A binder for the type I restriction enzyme R protein N-terminal domain-containing protein from Hymenobacter faces a surface of mixed character. Leucine, valine and aromatic side chains lie among serines and charged groups, so a partner must shield the nonpolar atoms from water while compensating any polar group it covers. The candidate here is a helical minibinder of 71 residues. All structures and binding effects described are computed, and only experiment could confirm them.

The target sequence is MYTSTSRLRADLLVKSEDGTTQLIIEAKKSSRADIVGVAQVIREQVTATVSSSYFLFISTQKFWLWPPLAMEPTYEGDTATLLERYVDLTKVPLITLGGREFELLIYSWLSSIIFKPATTLLEMPGQQWLVTTGLHPLIYKGYIHLEAEVG

The binder's first parent sequence is MEKALKVYEETKKRLEEVYEVITEKAKKDFKKEFENNEKIFKGMMEDPEVTEKQVIEFANAMRRNMWKDYL

In silico complex, binder last:
Amino acid sequence: MYTSTSRLRADLLVKSEDGTTQLIIEAKKSSRADIVGVAQVIREQVTATVSSSYFLFISTQKFWLWPPLAMEPTYEGDTATLLERYVDLTKVPLITLGGREFELLIYSWLSSIIFKPATTLLEMPGQQWLVTTGLHPLIYKGYIHLEAEVG
Amino acid sequence: MEKALKVYEETKKRLEEVYEVITEKAKKDFKKEFENNEKIFKGMMEDPEVTEKQVIEFANAMRRNMWKDYL
Repeated sequence: MYTSTSRLRADLLVKSEDGTTQLIIEAKKSSRADIVGVAQVIREQVTATVSSSYFLFISTQKFWLWPPLAMEPTYEGDTATLLERYVDLTKVPLITLGGREFELLIYSWLSSIIFKPATTLLEMPGQQWLVTTGLHPLIYKGYIHLEAEVG
Repeated sequence: MEKALKVYEETKKRLEEVYEVITEKAKKDFKKEFENNEKIFKGMMEDPEVTEKQVIEFANAMRRNMWKDYL
């Protein structure tokens, strides 16, 4: 008799100071017509054991955010606007990045915003959604993990 | 930030070793990936909110990623 256990890994995740997983991030270079549907399938798989978490799916063009237990994303934004402060996109075009480079760019963005207070984020183009969606207080001063097991 | 710079210089040294042993075709892709990551790294170093620990983790991830991609 065989039993198997598999653990899902997220590209990035953020835990609050108390160790609770608050945000799971998947980054994919692909730009498909059905990308939101694909993101929803991935989200269901990675949040099966962490139902209280926000989920952020980032492609090179757009990103989508699901609050915990939401059936549909509640925010959609432009990825270039999100990331342009963290590298000169005229010299490092998003579509030319490999997946691992893209993940590191996202890590640099998270590293920058995780200690910024809400008042600062509200003044930053492309970042206000962190506050208005309710995500910011959950991840503020939290811990960023690369290539981490979910659960 | 002195520790982070030391870790990054060691990272560059290790990646230069990879560069020397890969195919000539792969060298162009390697150089571009290294240069992209270095531009991101420099932005992190200049951001006052980014911690030394985060910069060190970036450098370590960069080394692991490029080792996996080319070796």

Round 1 changes binder glutamate 33 to glycine and glutamate 57 to leucine. The former rests against the target's like-charged Glu101, the latter against its Tyr107. The pair is predicted to weaken binding greatly. No reliable bound arrangement emerges; glycine may loosen the binder's second helix, but the two effects cannot be separated.

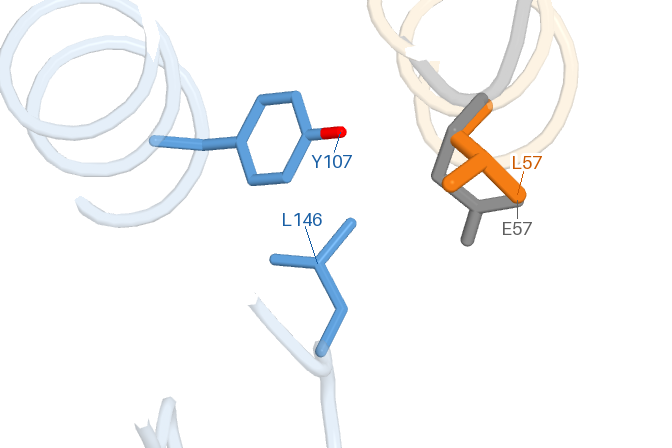
Glutamate 57 to leucine, overlaid on the parent's pose near target Tyr107 and Leu146, with the old side chain gray, the new one orange and target residues blue. Each close-up shows one of several predicted models, with close polar atoms joined by dashes; the text counts only contacts that most of the models share.

Round 2 combines asparagine 36 to glutamate with glutamate 57 to aspartate. The asparagine touches target Val92 and Leu97 and hydrogen-bonds to Glu101, while the glutamate meets Tyr107. These mutations are expected to hurt severely. The binder's placement becomes uncertain, perhaps because a new acid repels target Glu101.

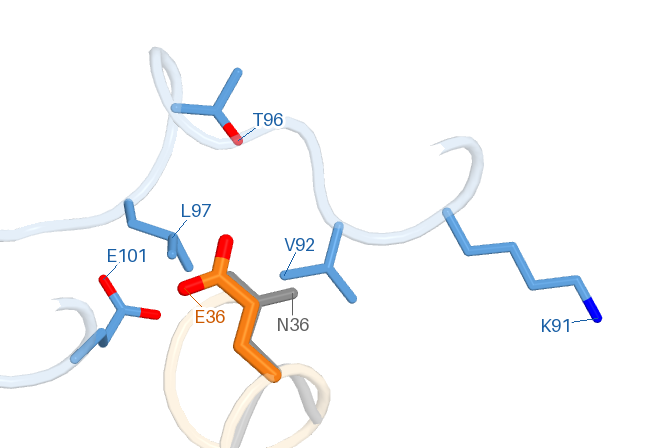
Asparagine 36 to glutamate, overlaid on the parent's pose near target Val92, Leu97 and Glu101.

Round 3 takes threonine 51 to glutamine, at a binder loop position lying against target Phe115. Binding is predicted to strengthen greatly, and this becomes the parent sequence. Glutamine keeps the ring contact; binder Asp47 now nestles against target Ser112, and binder Lys39 leaves target Lys91. An unbranched side chain may let the loop settle better, although these small shifts hardly explain so large a gain.

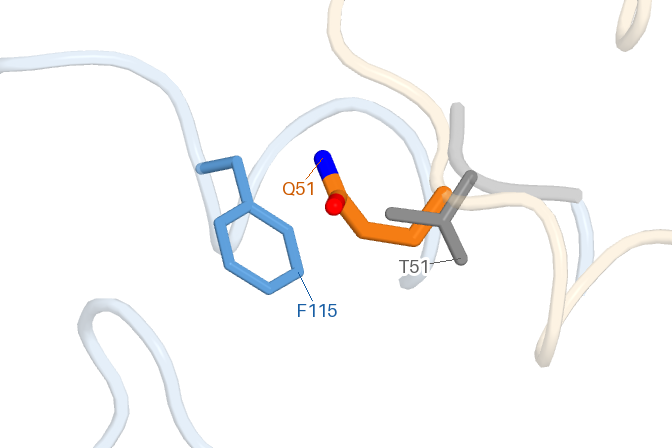
Threonine 51 to glutamine beside target Phe115.

In round 4, glutamine 51 to methionine accompanies glutamine 54 to histidine. The first glutamine touches target Phe115; the second contacts Tyr107 and Ser111, with a backbone hydrogen bond to Tyr107. A large weakening of binding is predicted. The complex is poorly defined, possibly because histidine cannot reproduce that bond.

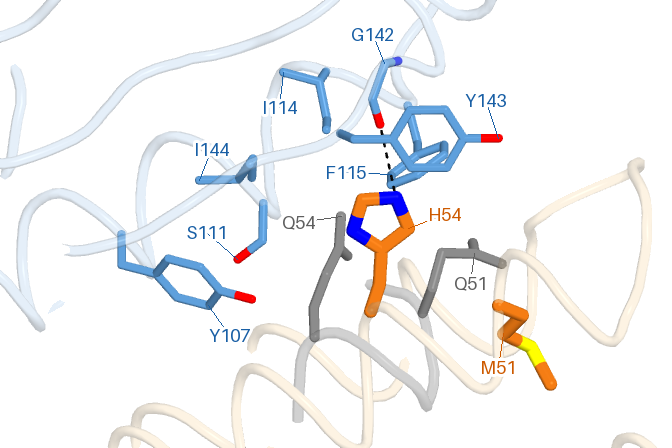
Glutamine 51 to methionine and glutamine 54 to histidine near target Tyr107, Ser111 and Phe115.

Round 5 alters two binder neighbours of target Tyr107, taking glutamine 54 to glutamate and glutamate 57 to aspartate. Together they are expected to hurt badly, leaving no trustworthy docking. Losing an amide donor, shortening the adjacent acid, or both could unsettle the fit around the tyrosine.

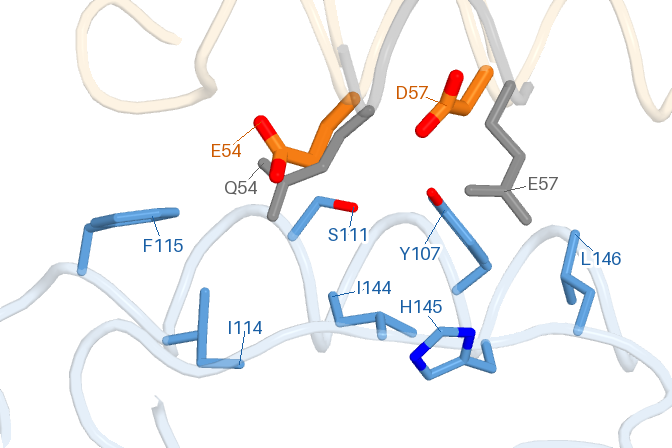
Glutamine 54 to glutamate and glutamate 57 to aspartate near target Tyr107 and Ser111.

Round 6 mutates glutamate 33 to isoleucine, removing the binder acid that lies against target Glu101. The mutation is predicted to weaken binding sharply, and no contacts can be assigned with confidence. Any relief of repulsion is apparently outweighed, perhaps because a beta-branched residue suits this helix poorly.

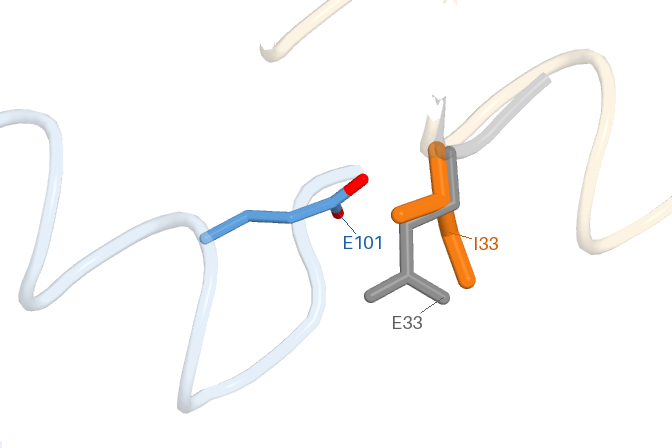
Glutamate 33 to isoleucine beside target Glu101.

Round 7 pairs asparagine 36 to tyrosine with glutamate 49 to glutamine. The asparagine touches target Leu97 and hydrogen-bonds to Glu101; the glutamate touches Phe115 and forms a salt bridge with Lys116. The combination is expected to hurt greatly. No convincing complex results, plausibly because it adds bulk at one polar contact and removes charge from the other.

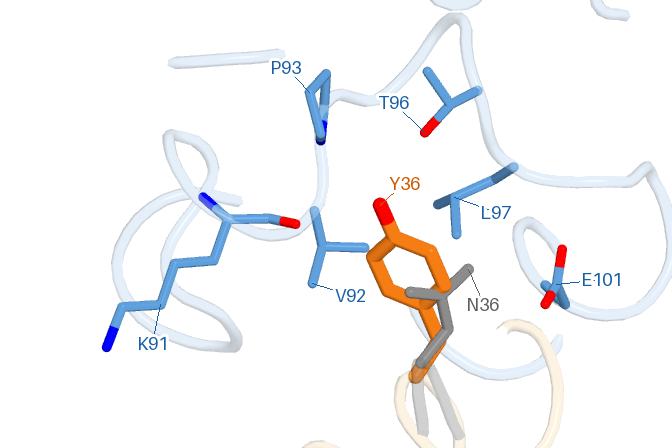
Asparagine 36 to tyrosine, overlaid on the parent's pose near target Val92, Leu97 and Glu101.

Round 8 lengthens asparagine 65 to glutamine, where the binder's third helix meets target Arg100. This is predicted to weaken binding. Yet glutamine keeps that contact, reaches target Leu104 and hydrogen-bonds to Glu147. The contacts do not explain the loss, though ordering a longer side chain may carry a cost.

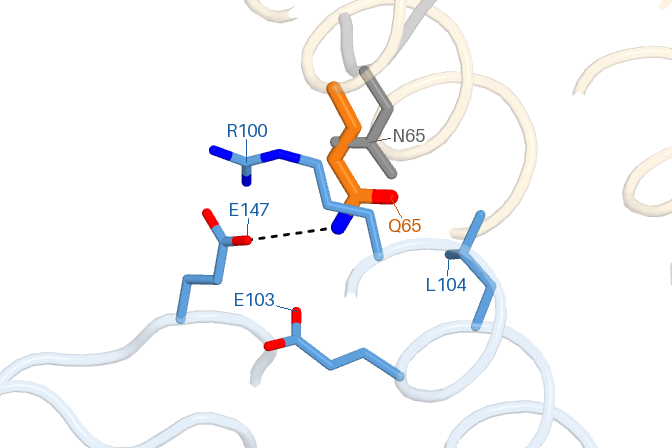
Asparagine 65 to glutamine among target Arg100, Leu104 and Glu147.

Round 9 changes asparagine 36 to isoleucine, replacing the amide that touches target Leu97 and bonds to Glu101. Much weaker binding is predicted. Isoleucine contacts target Val92 and Leu97 but offers no hydrogen bond, suggesting that nonpolar contact cannot substitute for a polar partner to Glu101.

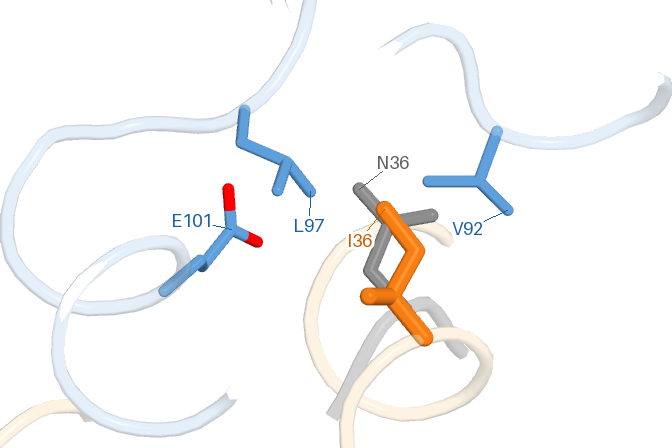
Asparagine 36 to isoleucine among target Val92, Leu97 and Glu101.

Round 10 brings asparagine 37 to valine and lysine 39 to arginine. The asparagine only grazes target Glu101 and Leu104, and the lysine lies on Val92. The pair is expected to hurt substantially. Valine nevertheless engages target Leu104, while arginine touches Lys91 and Val92. Branching within the helix or crowding of positive charges could be responsible.

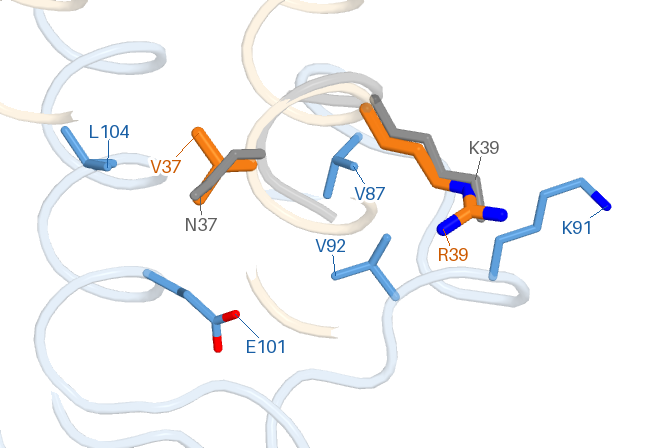
Asparagine 37 to valine and lysine 39 to arginine near target Lys91, Val92, Glu101 and Leu104.

Round 11 converts asparagine 65 to leucine beside target Arg100. Binding is predicted to weaken markedly. Leucine adds contact with target Leu104, but binder Gln54 and Glu57 lose their packing against target Tyr107, as does binder Asp47 against target Ser112. As with glutamine here, reaching Leu104 may nudge the helix out of position.

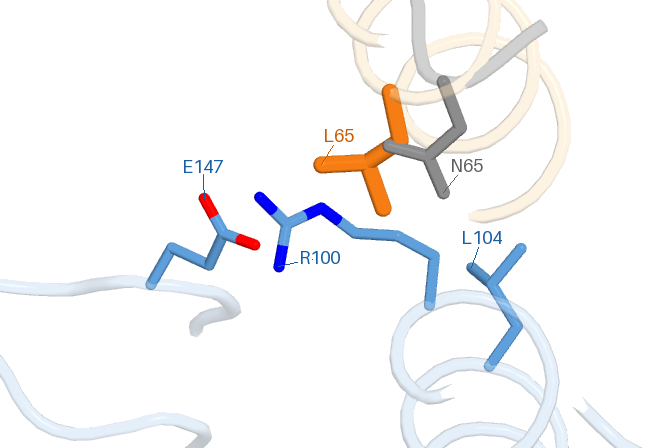
Asparagine 65 to leucine near target Arg100, Leu104 and Glu147.

Round 12 shortens glutamate 33 to aspartate, keeping the charge next to target Glu101. The change is expected to hurt considerably. The like charges stay close but their packing disappears, and binder Asn36 loses its hydrogen bond to that same target glutamate. The longer side chain seems to support this local arrangement.

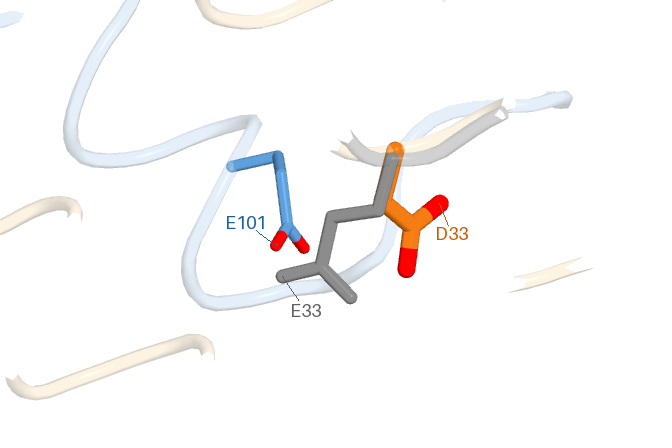
Glutamate 33 to aspartate beside target Glu101.

Round 13 joins asparagine 37 to leucine with glutamate 49 to aspartate. The asparagine scarcely reaches target Glu101 and Leu104; the glutamate touches Phe115 and pairs with Lys116. These mutations are expected to help, and both enter the parent sequence. Leucine sits against target Glu101 and Leu104, while aspartate retains the earlier contacts and adds packing against Lys116. A filled gap, a snugger salt bridge or both may account for the gain.

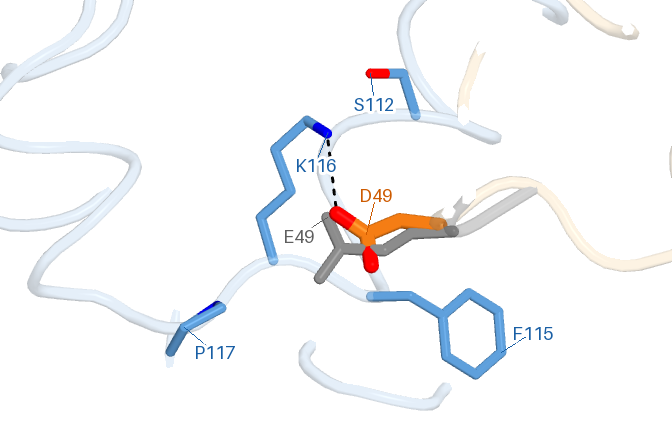
Glutamate 49 to aspartate near target Ser112, Phe115 and Lys116.

Round 14 takes glutamate 33 to tyrosine and asparagine 36 to histidine. Both original residues meet target Glu101, and the asparagine also touches Val92 and Leu97. The pair is predicted to weaken binding greatly. Those contacts survive and binder Lys68 gains a salt bridge to target Glu147, but binder Gln54 loses its backbone hydrogen bond to target Tyr107. The rings may shift the whole binder.

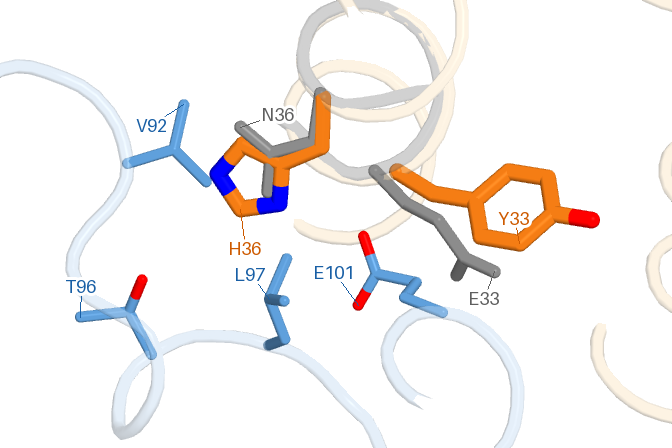
Glutamate 33 to tyrosine and asparagine 36 to histidine near target Val92, Leu97 and Glu101.

Round 15 mutates lysine 68 to phenylalanine, removing a positive charge near target Arg100. Predicted binding is essentially unchanged, and the parent sequence stands. The ring finds no lasting partner, and lost contacts with target Leu97 and Val87 may offset any electrostatic relief.

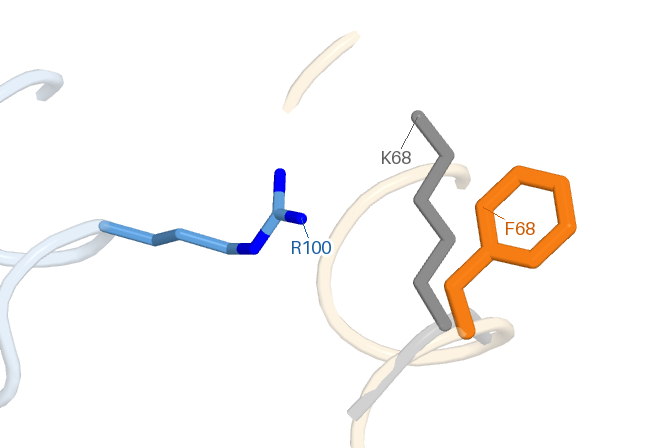
Lysine 68 to phenylalanine near target Arg100.

Round 16 returns aspartate 49 to glutamate and changes phenylalanine 58 to leucine. The aspartate engages target Phe115 and Lys116; the ring lies against Leu104 and Tyr107. This combination is expected to hurt severely. Glutamate keeps only the salt bridge, while leucine touches the ring's former partners, perhaps filling the space less completely. Neither mutation alone can be blamed.

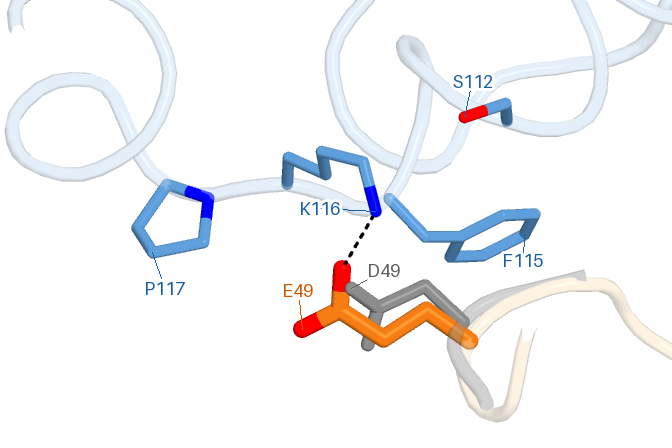
Aspartate 49 to glutamate near target Phe115 and Lys116.

Round 17 changes aspartate 69 to tyrosine, at the binder's salt bridge with target Arg100. Weaker binding is predicted. Tyrosine makes no persistent contact, and binder Gln54 loses its hydrogen bond to target Tyr107, suggesting that the ion pair helps position the third helix.

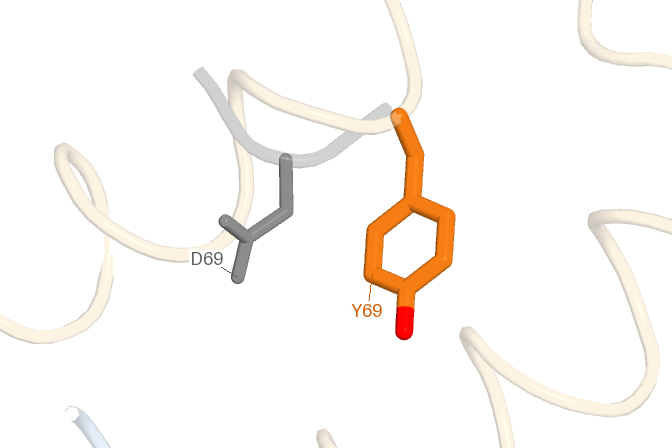
Aspartate 69 to tyrosine, with the parent overlaid on the new pose and no target residue near enough to draw.

The best design comes from round 13 and carries threonine 51 to glutamine, asparagine 37 to leucine and glutamate 49 to aspartate. Its interface is modelled with confidence, and it is predicted to bind far more strongly than the starting design.

Its sequence is MEKALKVYEETKKRLEEVYEVITEKAKKDFKKEFENLEKIFKGMMEDPDVQEKQVIEFANAMRRNMWKDYL

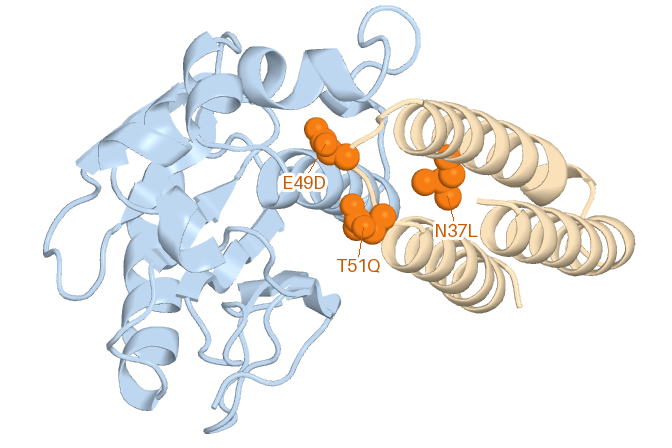
The final complex, with the target pale blue, the binder pale orange and the mutated side chains as orange spheres.

The predictions favor a nonpolar centre, with binder Leu37, Ile40, Met44, Phe58 and Ala61 covering the target helix around Leu104, Leu105 and Tyr107. Around it they favor matched polar groups: binder amides Asn36 and Gln54 for target Glu101 and Tyr107, binder Asp47 and Asp49 for target Lys116, and binder Asp69 for target Arg100. Binder Gln51 beside target Phe115 gives the clearest single gain.

They disfavor enlarging binder Asn65, trading the polar contacts of binder Asn36 or Asp69 for bulk, and replacing binder Glu33, despite its like-charged neighbour. On this surface, an added contact is expected to help only when the surrounding fit survives.